The target is copper resistance protein B, from Pseudomonadota.

Target sequence: MRKVMFAALAAIAVTTSASAQAHDDQPPSSSEKPWSQADAYYGKETMADARRAVQAGGGAQNSFYVLFNQLEAQFSDESESLYWNGQASWGDDINKLWIKSEGRTSLNGDGTEDAELQALYSRAISPYWNLQAGVRHDFEPHGLTHGVLALQGLAPYWFEIDASAFLSEKGDLTARFEAEYEFLLTQRLILQPRIEANFSAQDIAERETGSGLNSIDAGLRLRYEFVRELAPYVGVEWQSEFGGSRDYTRVAGGDPDQVVVVGGIRTWF

Starting nanobody, numbered sequentially along its chain: QLQLVESGGGLVQAGGSMRLSCAASRNISLYIVGWHRQAPGKQRELVAKISGEITMYADSVKGRFTISRDNTKNTVYLQMNSLKVEDTAVYYCAARFYHFEEYYWGQGTQVTVSS

In silico complex, binder last:
């Protein structure tokens, strides 16, 4: 079954009072918060014991996060499709399990054009970058498994980057580069440029993919955050194929260049 | 849970300076940390944010405000110079991991700029 399990991990909070203000010099009579600055007010012996108790009993502060960056319909002159792009993560600040999924299914053709799932170990290696490694499995058009090595992070001027390399079980090497930015027009109205580029080291006839740069999707989405967790959007996206991938598409009767109008939602929890 | 405590607010004369502090309950070196403010009757707005050494400032405070951090104290600062009456607001510290949309918020500290 395909229900996304939204696990609200209810931290068993110590029911004692919240921390006092920074001006409060009085020692607390109750359990503590794991604040490093509180040592100056409450004594190191007391804070060390409380910190250990929180971490042992309820302080295993793994976070769980799901983002559907795009749940969208795409419309062109000759096609209608649904596209999804999402991720989930679980773990502490440095080490996480990271799940990514992306895919497209045709509304006026037969089934899903592509669908993938990645399961990655993610480790923060700097304030800006996570190094990720794991596996990717493609479900369409055929099952195919890849090893993944990726770098995900924050570039200068607040661009978000995801760069991945994939080595398939058949020995094919491919790469994907994703970048996006959020331009805040108002506190609730956001203009989001996004680009995705795909590359292959070799021609992969079975997947109708040429060597070199295969495709670029470049889009601009205007979204309104009704609440922070839920934001409908509309936009446009230019989609083009290059090199051998372009030839494969034209031989199959498709258009390697499209401009699509998109509408969808972005949501997280 | 990450806890954030602001301090340093109060009353200051226009043209004066003030420094706000945001102390964190654990290491925040991997977080985007920001200062937001909310004036009476207005929406909360981003003032400044920092991730690593990358900073961003609202246009209304560029050149007057400086965000910085001291990782040895798990503390982020907002130095506010050349204060104006329109800077009067409750100032909130907020933090999130860069791929997460959910913020952890502090309780806020009042800054009042008198003419």
């Amino acid at each position: 079954m395909r229900k996304v399990m939204f696990a609200a991990l209810a931290a068993i909070a110590v029911t004692t009072s919240a921390s006092a203000q920074a001006h409060d010099d009085q020692p607390p009579s109750s359990s503590e918060k794991p604040w490093s600055q509180a040592d100056a007010y409450y004594g190191k012996e007391t804070m060390a014991d409380a910190r250990r108790a929180v971490q042992a009993g309820g302080g295993a502060q793994n976070s769980f996060y799901v983002l559907f960056n795009q749940l969208e319909a795409q419309f062109s002159d000759e096609s209608e499709s649904l596209y999804w792009n999402g991720q989930a993560s679980w773990g502490d600040d440095i080490n996480k399990l990271w799940i990514k999924s992306e895919g497209r299914t045709s509304l006026n053709g037969d089934g899903t054009e592509d669908a993938e799932l990645q399961a990655l170990y993610s480790r923060a290696i700097s304030p800006y970058w996570n190094l990720q490694a794991g596996v990717r499995h493609d479900f369409e058009p055929h099952g195919l498994t890849h090893g993944v090595l990726a770098l995900q992070g924050l570039a200068p001027y607040w661009f978000e980057i995801d760069a991945s390399a994939f080595l398939s079980e058949k020995g094919d090497l491919t790469a994907r580069f994703e970048a996006e930015y959020e331009f805040l027009l108002t506190q609730r109205l956001i203009l989001q440029p996004r680009i995705e580029a795909n590359f292959s080291a070799q021609d992969i006839a079975e997947r109708e993919t040429g060597s070199g740069l295969n495709s670029i999707d470049a889009g601009l989405r205007l979204r309104y955050e009704f609440v922070r967790e839920l934001a409908p959007y509309v936009g446009v996206e230019w989609q083009s194929e290059f090199g051998g991938s372009r030839d494969y598409t034209r031989v199959a009767g498709g258009d390697p260049d499209q401009v699509v109008v998109v509408g969808g939602i972005r949501t997280w929890f | 849970q990450l806890q954030l405590v602001e301090s340093g607010g109060g009353l200051v004369q226009a043209g004066g300076s003030m420094r706000l502090s945001c102390a964190a309950s654990r290491n925040i070196s991997l977080y985007i940390v920001g200062w937001h403010r909310q004036a009476p009757g207005k929406q909360r707005e981003l003032v400044a944010k920092i991730s690593g050494e990358i900073t961003m400032y609202a246009d209304s405070v560029k050149g007057r405000f400086t965000i910085s951090r001291d990782n040895t104290k798990n503390t982020v600062y907002l130095q506010m110079n050349s204060l104006k009456v329109e800077d009067t607001a409750v100032y909130y510290c907020a933090a999130r991991f860069y791929h997460f949309e959910e913020y952890y918020w502090g309780q806020g500290t009042q800054v009042t700029v008198s003419s």

All structures and binding outcomes here are computed predictions, not measurements.

## Y31R

Compared with the starting design, our first reference, does Y31R improve binding? No, predicted binding declines sharply. In CDR1, Y31 hydrogen-bonds to the target's D93 and rests against it. Arginine could in principle pair with that acid, but the variant has no reliable pose, suggesting that opposite charge cannot replace tyrosine's fit.

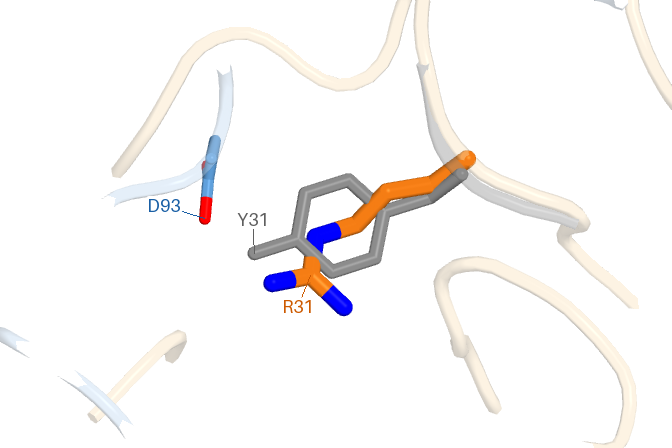
Y31R on the earlier pose, with the old side chain gray, the new one orange and target D93 blue. Only one of the repeated predictions is pictured each time, with dashes for its possible hydrogen bonds; the description keeps to bonds found in a majority of the models.

## S51T

Is binding impaired by S51T? No, it is predicted to be preserved, and the reference stays. The pose shifts, but either CDR2 residue lies against the target's W158, so threonine's extra methyl seems to add little.

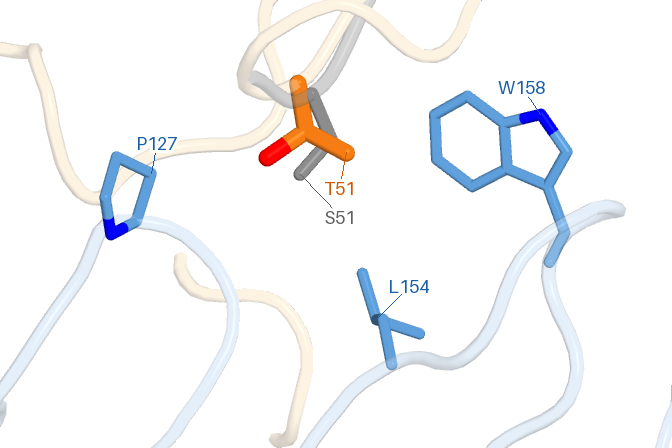
S51T with target P127, L154 and W158.

## I54W

Does I54W bring about stronger binding? No, modelled binding weakens greatly. I54 in CDR2 nestles against the target's Y128 and W158. With tryptophan, the nanobody cannot be placed confidently, perhaps because the double ring is too bulky beside these aromatics.

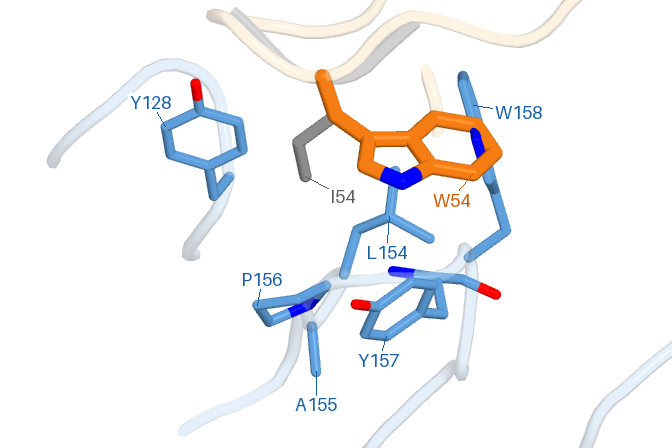
I54W on the earlier pose, with target Y128, L154 and W158.

## Y98S

What is the expected effect of Y98S? It is expected to diminish binding severely. Y98 in CDR3 hydrogen-bonds to the target's N130 and Q152 backbone, and packs against Q152 and G153. Serine yields no convincing complex, possibly because it offers too little nonpolar surface here.

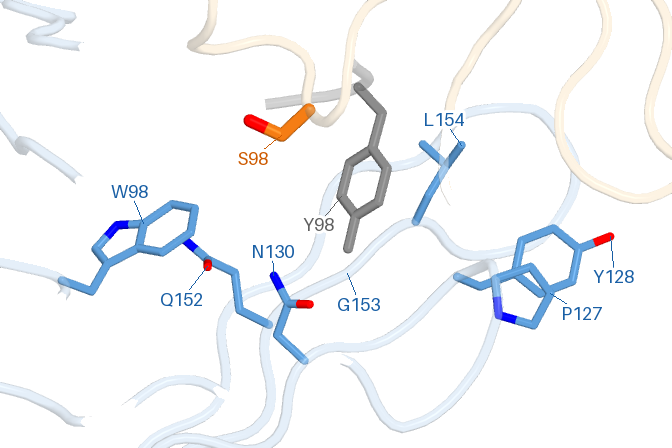
Y98S with target N130, Q152, G153 and L154.

## L30T

Is the L30T variant an improvement? No, it is a predicted step backward. L30 in CDR1 leans on the target's A124 and P127, whereas threonine only grazes S126 and P127. The shorter, more polar side chain probably covers this patch poorly. New contacts in the shifted pose, from binder F97 to target K96 and binder H99 to target Q152, do not compensate.

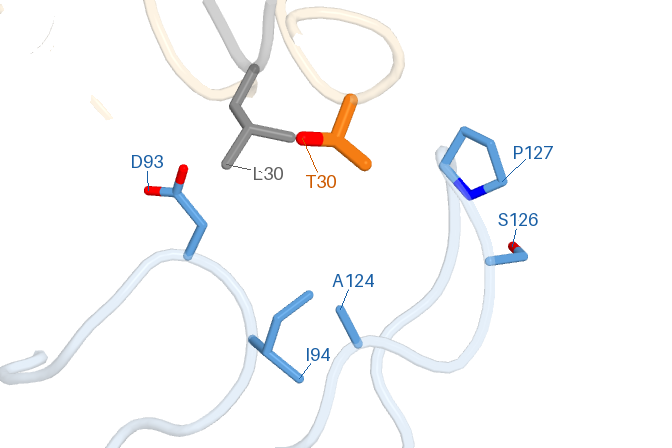
L30T with target A124, S126 and P127.

## F100E

Compared with the reference, does the F100E variant bind better? Yes, predicted binding improves, and this becomes the reference. F100 in CDR3 sits against the target's Y65 and K96. Glutamate keeps the Y65 contact and forms a salt bridge with K96. Pairing that charge plausibly explains the gain, although the pose also moves and the binder's E101 stops packing against Y65.

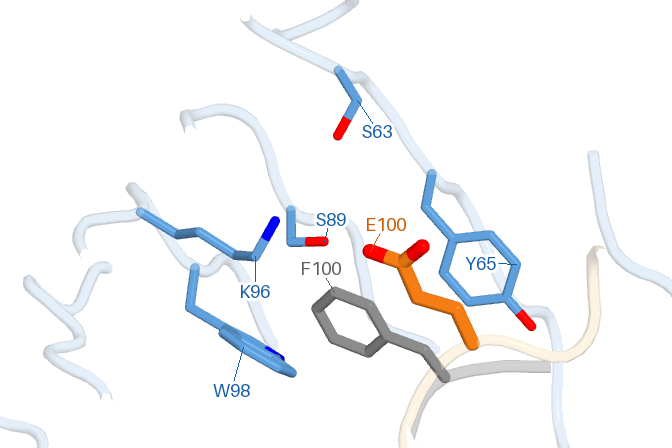
F100E with target Y65, K96 and W98.

## E53K

Does E53K impair binding? No, computed binding holds about level, leaving the reference unchanged. This CDR2 residue hydrogen-bonds to the target's Y128 through its backbone, both before and after a shift in pose. That may be why reversing its charge matters so little.

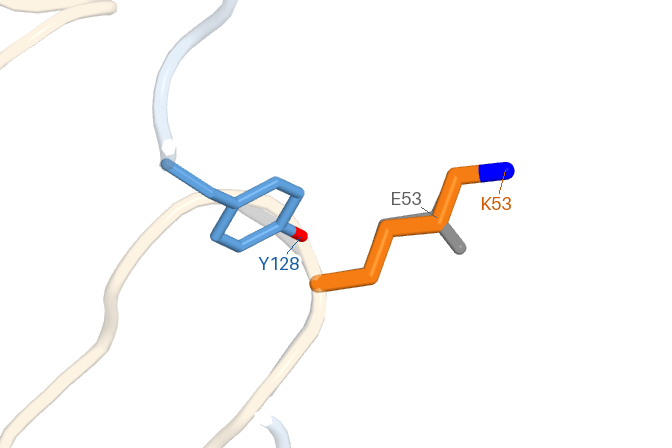
E53K with target Y128.

## G52N

Does stronger binding result from G52N? No, predicted binding is far weaker. G52 in CDR2 only brushes the target's Y128, yet asparagine leaves no dependable pose. The contacts do not explain this; the loop may need glycine's small size or backbone freedom.

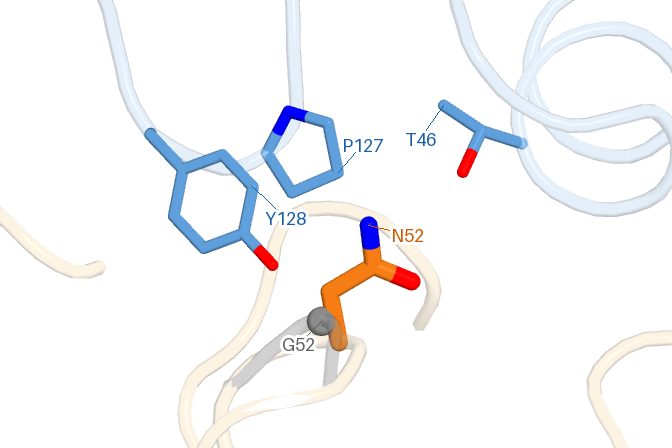
G52N on the earlier pose, with target P127 and Y128.

## M56F

What should we expect from M56F? Essentially no effect on predicted binding, so the reference stands. The pose adjusts, and phenylalanine meets the target's W158 as methionine does. Either hydrophobic side chain appears adequate at this CDR2 position.

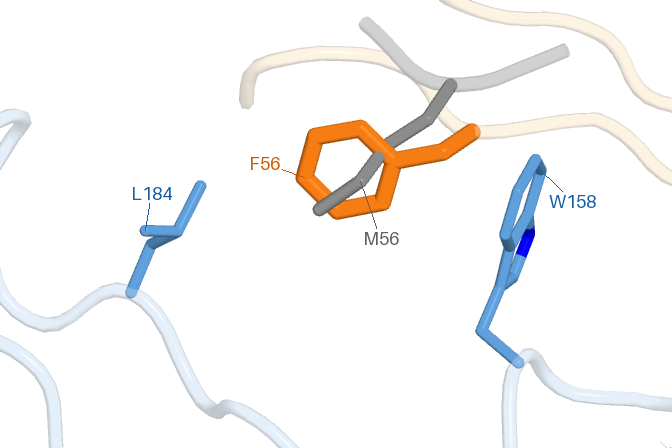
M56F with target W158 and L184.

## I54L

Does the I54L variant improve on the reference? Yes, it is a predicted improvement, and the edit is carried forward. In the reference, I54 touches the target's Y128, L154 and W158; leucine retains Y128 and W158. As the pose shifts, binder Q3 meets target W35, and binder Y98 loses its hydrogen bond to the target's Q152 backbone. These contacts offer no clear explanation, though leucine's branching may fit better while avoiding tryptophan's bulk.

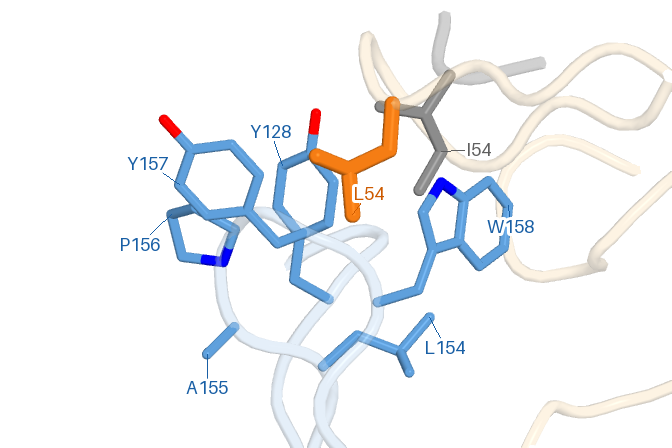
I54L with target Y128, L154 and W158.

## R26K

Set against the reference, has binding improved with R26K? No, modelled binding is on a par, and arginine stays. R26 in CDR1 makes a salt bridge with the target's D93 and a hydrogen bond to its Q61. Lysine keeps only the salt bridge, while the altered pose brings binder L54 against target L154. Positive charge seems sufficient here.

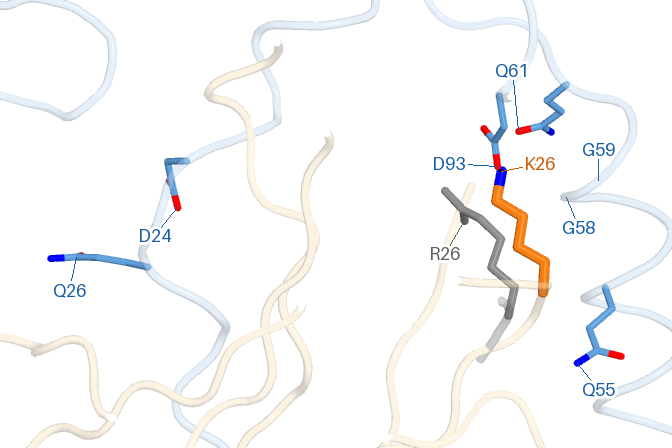
R26K with target Q61 and D93.

## E101W

Is binding impaired by E101W? Yes, it is predicted to be badly impaired. E101 in CDR3 forms salt bridges with the target's R228 and R266, packs against R266 and W268, and hydrogen-bonds through its backbone to Y65 and R228. Tryptophan gives no trustworthy pose. An acid apparently suits this site despite the target's nearby E182, though added bulk may hurt as well as lost charge.

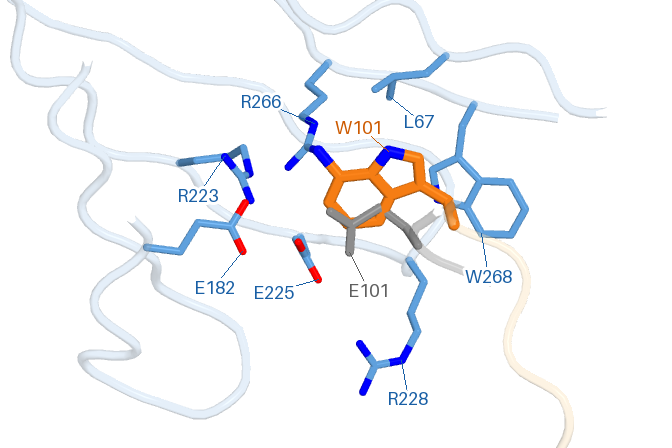
E101W with target E182, R228, R266 and W268.

## S51L

Does S51L bring about stronger binding than the reference? Yes, stronger binding is predicted, making this the new reference. Serine contacts the target's W158, while leucine also reaches P127 and Y128. The longer nonpolar side chain probably fills space that serine and threonine leave open. The pose shifts, and binder Q3 parts from target W35.

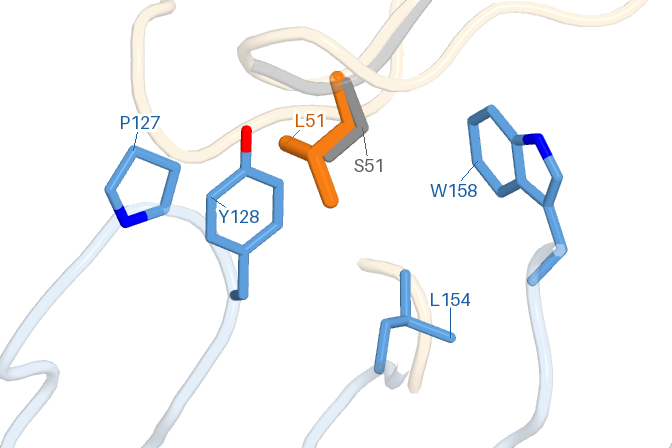
S51L with target P127, Y128 and W158.

## Y103P

How is Y103P expected to affect binding? It is expected to make no real difference, and the reference is kept. Y103 in CDR3 lies against the target's R228, which proline scarcely reaches. Binder E101 also loses its salt bridge to R228 in the new pose, so neither contact appears essential.

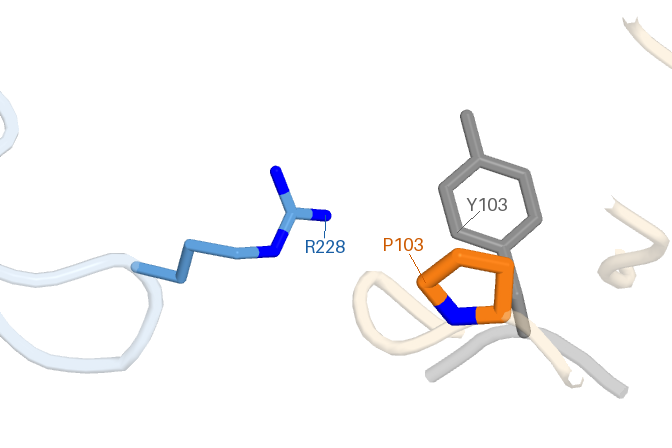
Y103P with target R228.

## L30S

Is the L30S variant an advance on the reference? No, predicted binding takes a step back. L30 now packs against the target's D93 and A124, whereas serine merely skims P127. In the shifted pose, binder Y98 loses its hydrogen bond to target Q152 and its contact with E160, while binder L54 and E101 gain packing against target P156 and Y65, respectively. As with threonine, reduced nonpolar reach is the likely cost.

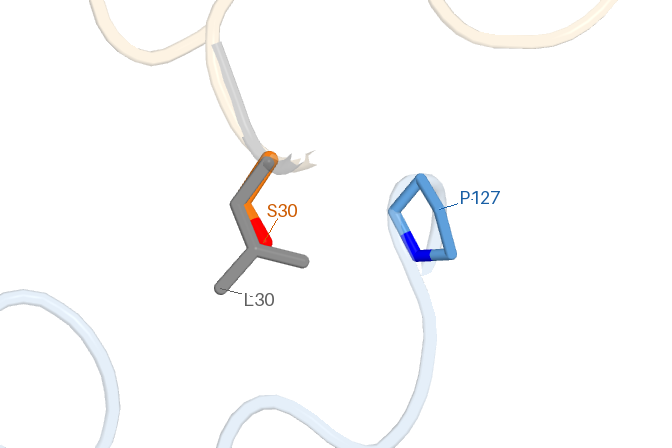
L30S with target P127.

## Y98T

Compared with the reference, does Y98T improve binding? No, computed binding is about equal, and tyrosine stays. Y98 here hydrogen-bonds to the target's Q152 and G153 backbone and packs against both, plus L154 and E160. Threonine keeps only L154, but the pose moves: binder L54 gains target L154, and binder E100 hydrogen-bonds to target S89. Threonine's methyl may preserve packing that serine cannot, although those two edits are made on different references.

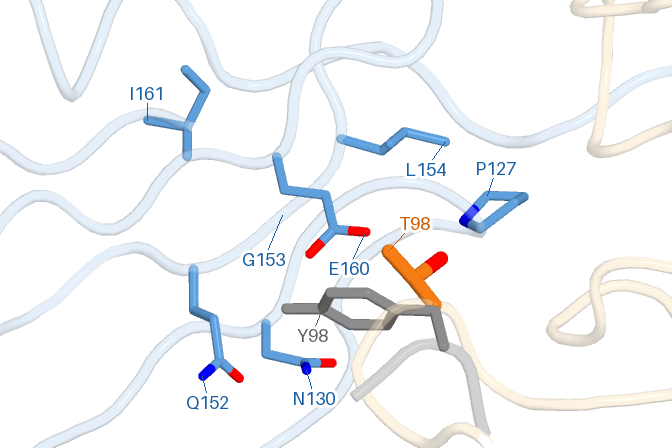
Y98T with target Q152, G153, L154 and E160.

## What the target wants

The best design overall carries F100E, I54L and S51L. Its modelled interface is confident, and it is predicted to bind far better than the start.

Its sequence: QLQLVESGGGLVQAGGSMRLSCAASRNISLYIVGWHRQAPGKQRELVAKILGELTMYADSVKGRFTISRDNTKNTVYLQMNSLKVEDTAVYYCAARFYHEEEYYWGQGTQVTVSS

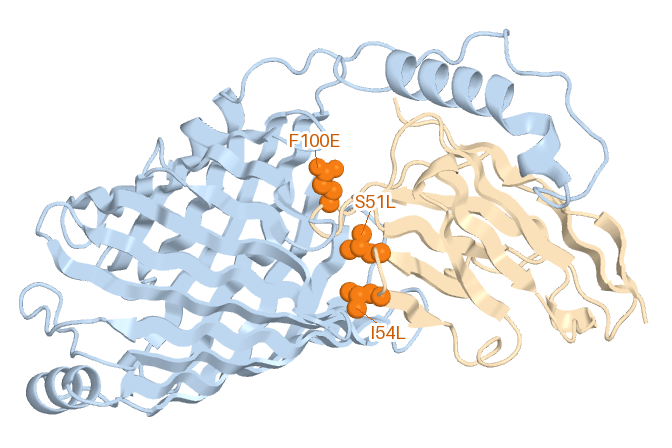
The final complex, with the target pale blue, the binder pale orange and the side chains from S51L, I54L and F100E as orange spheres.

In CDR2, the predictions favor medium-sized hydrophobic side chains against the target's P127, Y128 and W158, with leucine the best tried at binder positions 51 and 54. Position 56 accepts methionine or phenylalanine, and 53 accepts either charge. In CDR1, they favor leucine at 30, with tyrosine at 31 and arginine or lysine at 26 facing the target's D93.

In CDR3, they favor glutamate at 101, by the target's R228 and R266, and at 100, by its Y65 and K96, although the K96 salt bridge is absent from the final model. Binder position 98 accommodates tyrosine or threonine, and 103 tolerates proline.

The predictions argue against small polar residues at binder position 30, arginine at 31, asparagine in place of glycine at 52, serine at 98, and tryptophan at 54 or 101.